The chemical problem at this site on 6-carboxy-5,6,7,8-tetrahydropterin synthase, from unclassified Elusimicrobiota, is one of mixed character. Its strands and loops set aromatic and aliphatic side chains among serines, histidines and acids, so a binder must cover nonpolar surface while satisfying polar groups close by. The structures and outcomes here all come from computation, and no affinity has been measured.

Target sequence: MYEVIIEKSFSSAHFLRKYKGKDEPLHGHNWKVQVEFRGNALVQPEEYLVDFVEANEELAKIIAKIDYKNINEVPPFDKRNTSAENIARWICEEFGNTKIQPKPSRVTVWETDTGAARFIPDNA

Starting design, a 72-residue minibinder: VSFRLTLPYPGKYRLKIVPQKDDEDDDTETFIIYVFDGDADEDDPDRKRLGVYVVRVDKDGNVTVIPPGRFR

Predicted starting complex, target first:
């Protein structure tokens, strides 16, 4: 079984709605994202699981929607809370709109250097 | 208006300052400030990111600065 990992950082402001009963003030983080792909079959003849160039290009397009933004204003985060868990799930969902195969086996979002959340789709 | 940022080391910095829309309160201004190493090209997507600050200025000119690491 092979695993492939791509990584990108972004900077954004957000706030958690209803954090301990109250919306947080708007504040910022430097976030880090890791997207992992898993599989047994390599693309022939190059023998890679996922093309790093293509996967990174698609990740860059997804991240551009939230980089240097207030995430709480970017759909669906105008309704969905902006936890690292939900951001990880959203990035995974956005890869579903790309031609990249295989689809991600997990997405990890670091909110700070000491805390990360991971989304693992059911068929990973 | 003036405000003070506490930065991680002495030296030069570059700032990207993004106004936050505030459609419901024209008297309050909010800015999201992205801080980079001073020698980084602002168009370089791999430039070193140092911190994100939020600055609010109320109608009386009072300034609130939220540095990184204060909230969830």
């Amino acid at each position: 079984m092979y695993e492939v990992i791509i990584e990108k950082s972004f900077s954004s402001a957000h706030f958690l709605r209803k954090y301990k009963g109250k919306d947080e003030p708007l504040h910022g983080h430097n976030w880090k994202v890791q997207v992992e792909f898993r599989g047994n079959a390599l693309v022939q003849p190059e023998e890679y699981l996922v093309d790093f160039v293509e996967a990174n290009e698609e990740l860059a397009k997804i991240i551009a929607k939230i980089d240097y933004k207030n995430i709480n204003e970017v759909p669906p985060f105008d309704k969905r809370n902006t936890s690292a868990e939900n951001i990880a799930r959203w990035i995974c969902e956005e890869f579903g709109n790309t031609k990249i195969q295989p689809k991600p086996s997990r997405v990890t979002v670091w909110e700070t250097d000491t805390g990360a959340a991971r989304f693992i789709p059911d068929n990973a | 208006v003036s405000f003070r940022l506490t930065l991680p080391y002495p030296g030069k910095y570059r700032l990207k300052i993004v106004p936050q829309k505030d459609d419901e309160d024209d008297d309050t201004e909010t800015f999201i400030i992205y801080v980079f190493d001073g020698d980084a090209d602002e168009d370089d997507p791999d430039r070193k990111r140092l911190g994100v600050y939020v600055v609010r200025v109320d109608k009386d000119g009072n300034v609130t600065v939220i540095p990184p690491g204060r909230f969830r």

Every substitution is made in the binder, and each variant is compared with the incumbent, the best design up to that point.

## Variant 1: Strands and tail

This variant combines K16->Q, F36->Y, I66->E and R72->K. Binder K16 and F36 rest on target Y68, I66 on target P25, and the terminal R72 on target L16 and Y19, with backbone hydrogen bonds to H14, E24 and H27. The variant underperforms badly in silico. No reliable pose emerges, and the loss cannot be assigned to one substitution.

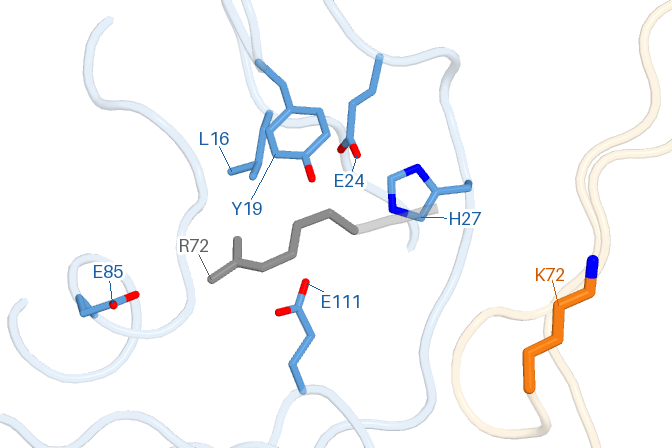
R72->K near target L16, Y19, E24 and H27, with the variant laid onto the earlier pose, the old side chain gray, the new one orange and target residues blue. In every panel, a dashed line is a polar contact in that particular model; the text counts only contacts that most of the models share.

## Variant 2: Position 23

D23->P replaces a loop residue that has no lasting contact with the target. In silico, the variant matches the incumbent, which stays. Proline makes no steady contact either, and the loop appears to tolerate its rigidity.

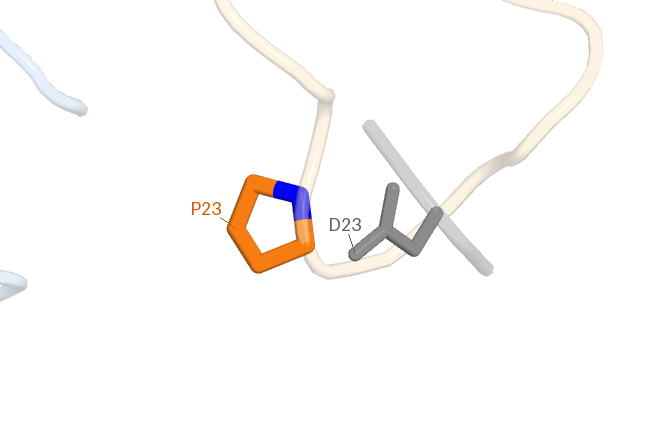
D23->P, with the old binder laid onto the new pose and no target residue close enough to draw.

## Variant 3: Lysine at 54

V54->K alters a third-strand valine that lies against target L26 and H27. The result underperforms by a wide margin in silico. Its docking is uncertain, plausibly because a long, charged side chain fits poorly where a compact hydrocarbon was covered.

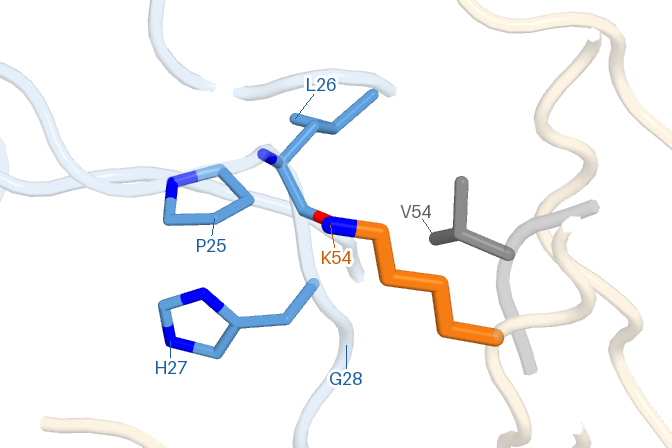
V54->K beside target P25, L26, H27 and G28.

## Variant 4: Tyrosine at 71

F71->Y adds a hydroxyl to the ring that sits on target P25 and H27. The variant is level with the incumbent in silico and is not adopted. Tyrosine keeps the same partners, suggesting that the hydroxyl adds little.

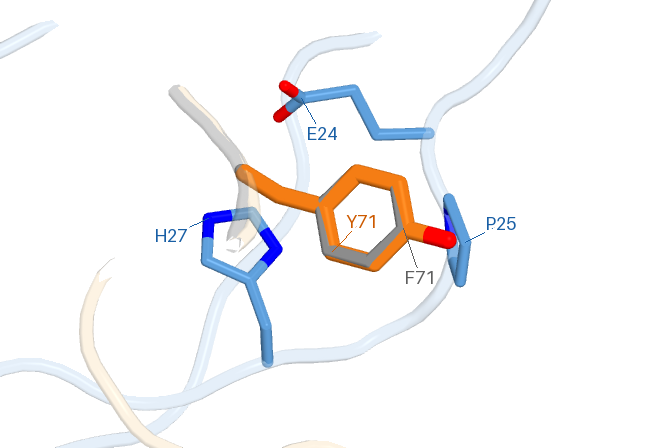
F71->Y beside target E24, P25 and H27.

## Variant 5: Glutamine at 54

V54->Q puts a neutral amide in place of the valine on target L26 and H27. It underperforms severely in silico. The pose is again unreliable, so charge alone is unlikely to explain the lysine result. Polarity, length or the loss of a branched, strand-favoring residue could account for both.

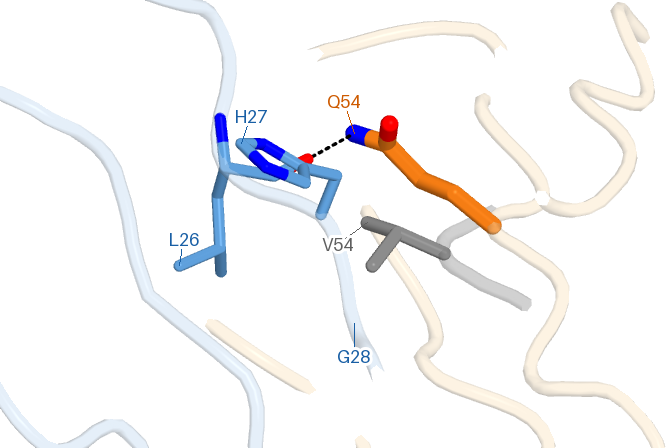
V54->Q beside target L26, H27 and G28.

## Variant 6: Second strand and loops

D23->P and F71->Y return, joined by Y34->F and F36->E. Binder Y34 lies on target S11 and Y68 and hydrogen-bonds to the K69 backbone, while F36 leans on Y68. The combination outperforms the incumbent in silico, and all four substitutions are carried forward.

F34 gives up the hydrogen bond but extends its packing to target S12. E36 both touches and hydrogen-bonds to target Y68, while binder R49 loses its bond to that tyrosine. Binder V52 gains target S11, and I66 loosens from P25. Since the loop substitutions were neutral alone, the second-strand pair is the likelier source of the gain, though neither is isolated.

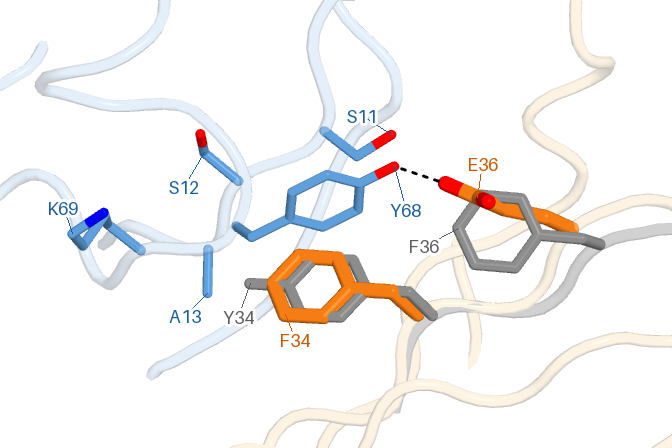
Y34->F and F36->E near target S11, S12, A13, Y68 and K69.

## Variant 7: Positions 16, 32, 36 and 68

The substitutions are K16->Q, I32->T, E36->Y and P68->S. Binder K16 and E36 engage target Y68, I32 covers target A13, L26 and N70, and binder P68 grazes target G28. In silico, this set heavily underperforms. Q16 and S68 preserve the old contacts, but T32 only brushes A13, and Y36 loses the hydrogen bond and most of the packing on Y68. Those losses are plausible causes.

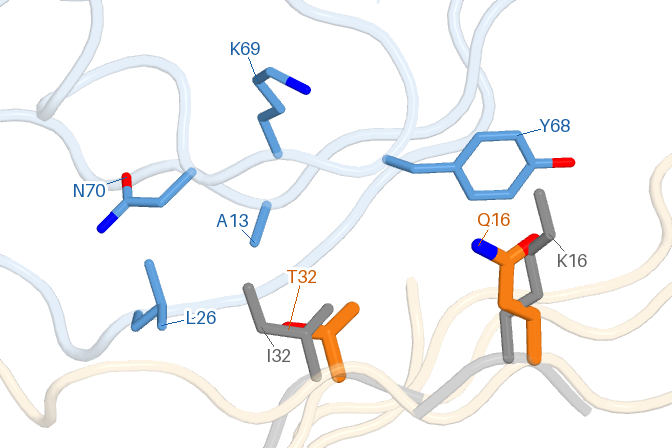
I32->T and K16->Q near target A13, L26, Y68, K69 and N70.

## Variant 8: First strand and two arginines

K16->R and V18->A, at and near target Y68, accompany R49->H and R72->P. Binder R49 packs against target S9 and F10, hydrogen-bonds to S11 and N30, and pairs with D67. In the incumbent, R72 covers target L16 and Y19 and pairs with E111. The variant greatly underperforms in silico. H49 retains the hydrogen bonds and P72 still reaches Y19, but both salt bridges vanish, which may explain much of the drop.

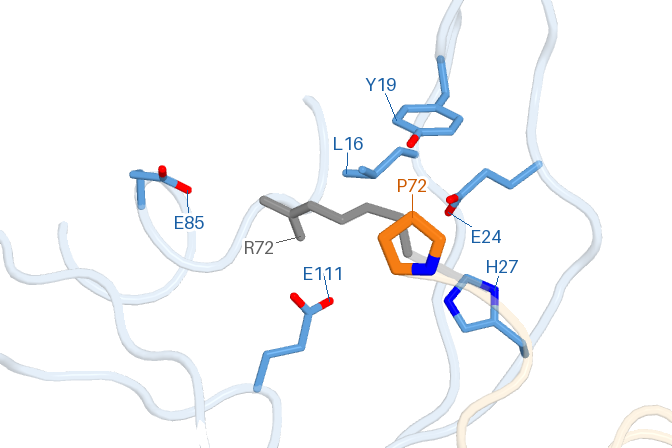
R72->P near target L16, Y19, E24, H27 and E111.

## Variant 9: Glutamate at 49

R49->E reverses the charge of the residue paired with target D67. This single change underperforms in silico. Glutamate still hydrogen-bonds to target S11, but it loses the S9, F10 and N30 contacts and brings negative charge close to D67. The position seems to need arginine's reach, its charge or both.

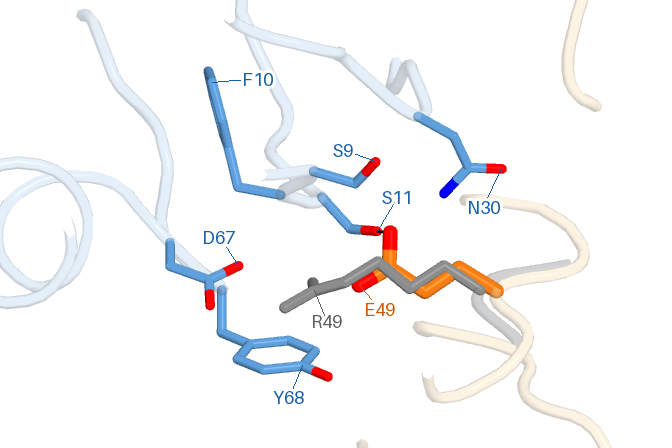
R49->E near target S9, F10, S11, N30, D67 and Y68.

## Variant 10: Positions 16, 20, 34 and 49

K16->M, Q20->N, F34->Y and R49->L come together. Binder K16 touches target Y68, Q20 hydrogen-bonds to N70, F34 spans S11, S12 and Y68, and R49 pairs with D67. The design underperforms sharply in silico. N20 keeps its bond and Y34 gains bonds to the target's Y68 and K69 backbone, but L49 cannot form the salt bridge, and binder E36 and R47 lose their bonds to Y68. The new hydrogen bonds apparently do not compensate.

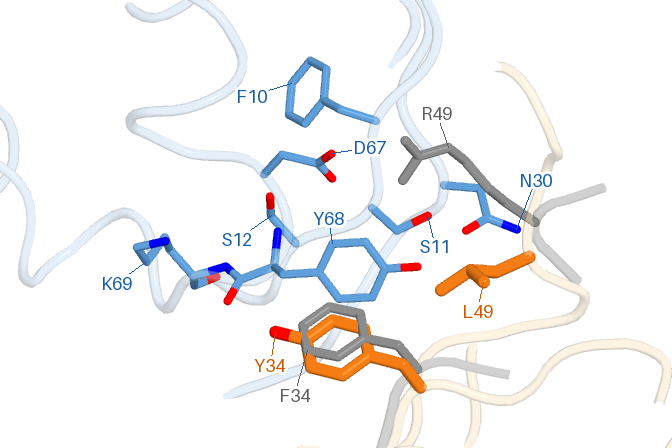
R49->L and F34->Y near target F10, S11, S12, D67, Y68 and K69.

## Variant 11: Histidine at 71

Y71->H swaps the ring over target P25 and H27 for a smaller one. Performance in silico is about unchanged, so tyrosine stays. Histidine holds the same contacts and binder I66 regains P25, consistent with a spot that accepts various flat rings.

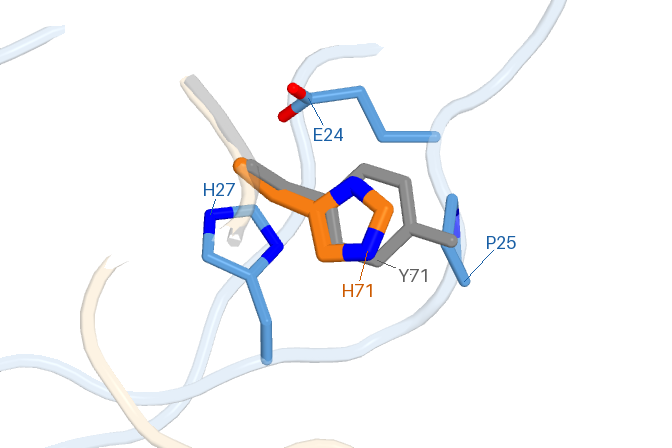
Y71->H beside target E24, P25 and H27.

## Variant 12: Across the sheet

This variant carries K16->F, F34->L, R49->H and V54->L. Binder K16 and F34 meet target Y68, R49 meets D67, and V54 meets L26 and H27. It underperforms by a long way in silico. With no dependable pose to inspect, the individual effects remain unknown.

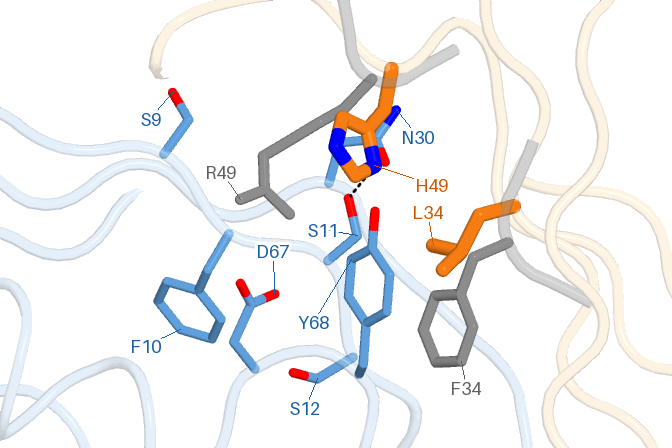
R49->H and F34->L near target S9, F10, S11, S12, D67 and Y68.

## Variant 13: Position 47 and the C-terminal region

R47->W joins I66->L, Y71->I and R72->Q. Binder R47 hydrogen-bonds to target Y68, I66 skims P25, L26 and H27, Y71 lies on P25 and H27, and R72 reaches L16, Y19 and E111. In silico, the variant underperforms drastically. W47, I71 and Q72 make no persistent contact, suggesting that the tail lets go when its ring and arginine are both replaced.

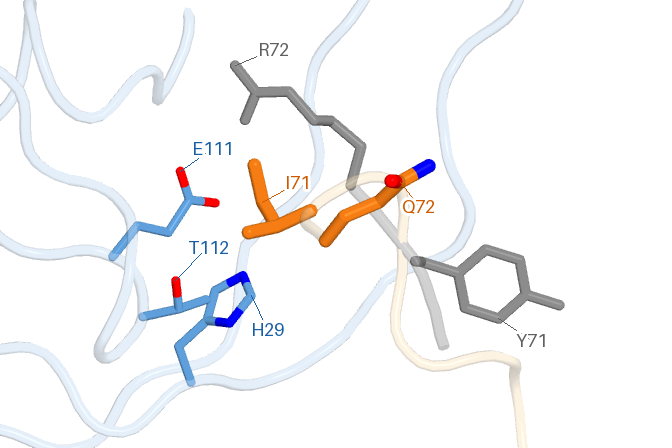
R72->Q and Y71->I, with the old binder laid onto the new pose and target H29, E111 and T112 drawn.

## Variant 14: Third strand and terminus

Here L50->A, V52->G and V54->I accompany R72->I. Binder L50 grazes target N30, V52 covers S11 and G28, V54 covers L26 and H27, and R72 pairs with E111. The variant underperforms the incumbent in silico. I54 keeps valine's partners and I72 still covers target L16 and Y19, but the E111 salt bridge is gone and G52 hardly reaches G28. New backbone bonds from binder G51 and G69 seem insufficient to offset this.

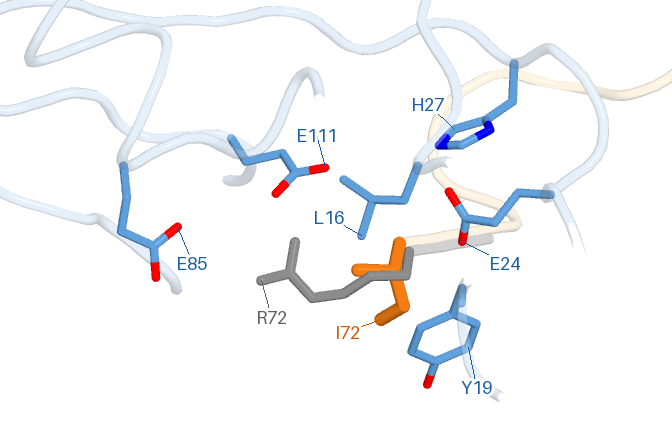
R72->I near target L16, Y19, E24, H27 and E111.

## Variant 15: Aspartate at 20

Q20->D makes an acid of the residue hydrogen-bonded to target N70. The variant ties with the incumbent in silico, and glutamine remains. Aspartate keeps the bond and adds packing on target L26 and N70, perhaps offset by repulsion from nearby E73.

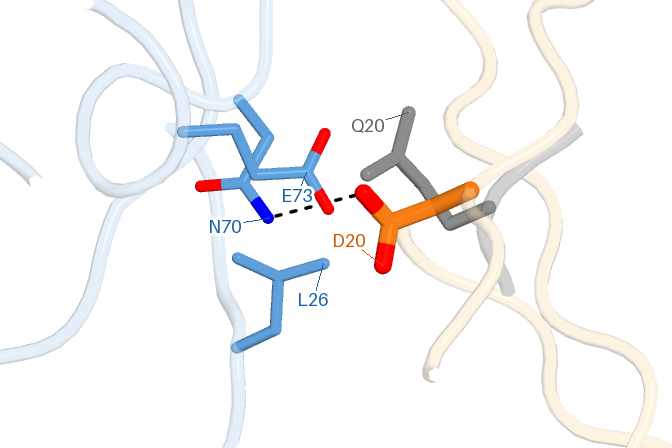
Q20->D beside target L26, N70 and E73.

## Variant 16: Lysine at 34

F34->K replaces the ring spanning target S11, S12 and Y68. In silico it underperforms. Lysine retains only Y68, binder I32 loses target L26 and N70, and E36 loses its hydrogen bond. A broad ring probably both fills this space and helps position its neighbors.

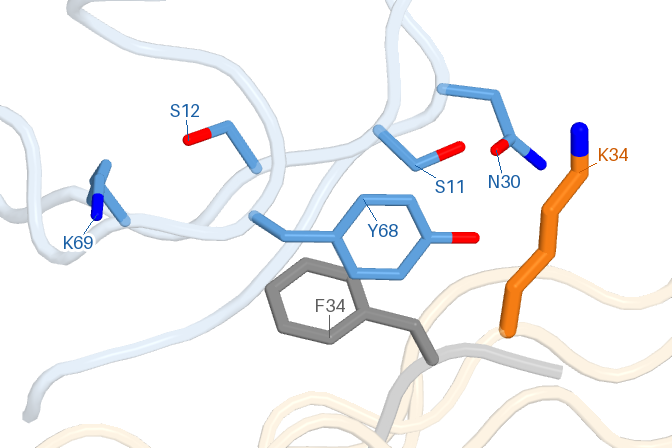
F34->K near target S11, S12, N30, Y68 and K69.

## Variant 17: Four basic residues

K16->M, R47->I, R49->Q and R72->F each remove a positive charge. Binder K16 and R47 contact target Y68, while R49 and R72 pair with D67 and E111. The variant underperforms steeply in silico. M16 stays on Y68 and Q49 still forms hydrogen bonds, but I47 and F72 lose steady contact and neither salt bridge survives. Weaker attraction to the target's acids is a likely contributor.

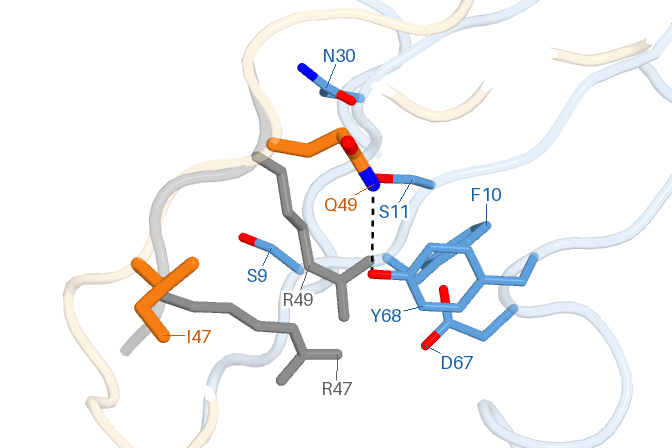
R49->Q and R47->I near target S9, F10, S11, N30, D67 and Y68.

## Variant 18: Position 13

Y13->V changes a first-strand residue with no consistent target contact. The variant outperforms the incumbent in silico and replaces it. Valine makes no steady contact either, so the interface does not explain the gain. Its preference for strands might help the binder's own fold.

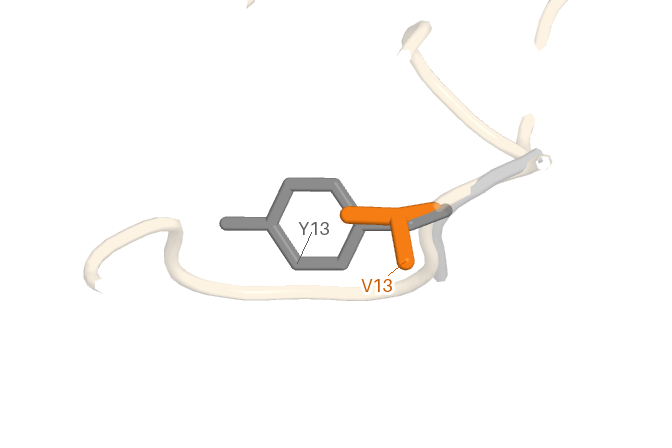
Y13->V, with no target residue close enough to draw.

## The resulting design

Variant 18 is the best overall, carrying Y13->V, D23->P, Y34->F, F36->E and F71->Y. It far outperforms the starting design in silico and has a confidently predicted interface.

Final sequence: VSFRLTLPYPGKVRLKIVPQKDPEDDDTETFIIFVEDGDADEDDPDRKRLGVYVVRVDKDGNVTVIPPGRYR

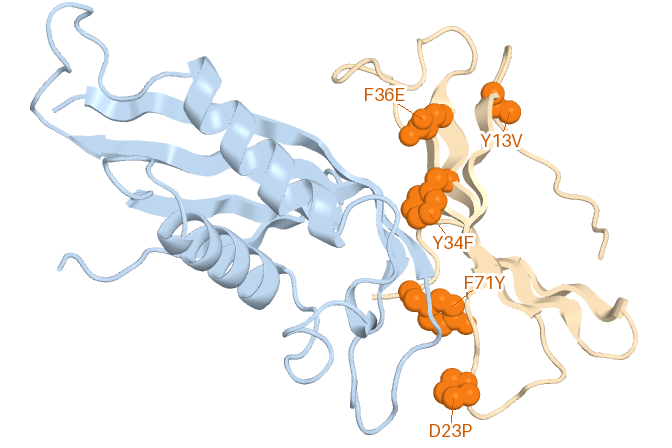
The final complex, with the target pale blue, the binder pale orange and side chains that differ from the start shown as orange spheres.

## What the target wants

The predictions favor a nonpolar sheet face flanked by arginines. Single substitutions give the firmest evidence, supporting a compact, branched hydrophobe at binder 54 against target L26 and H27, an aromatic ring at 34 over S11, S12 and Y68, and arginine at 49 beside D67. Lysine or glutamine at 54, lysine at 34 and glutamate at 49 are best avoided.

Combined variants more tentatively favor keeping binder R72 for target L16, Y19 and E111, binder I32 and V52 for packing, and binder K16, E36 and R47 around target Y68. There is more freedom at 71, where phenylalanine, tyrosine and histidine all serve against target P25 and H27, and at 20, where glutamine or aspartate can bond to target N70. Away from the interface, valine is preferred to tyrosine at 13. Trading the salt bridges or close packing for extra hydrogen bonds finds no support in these predictions.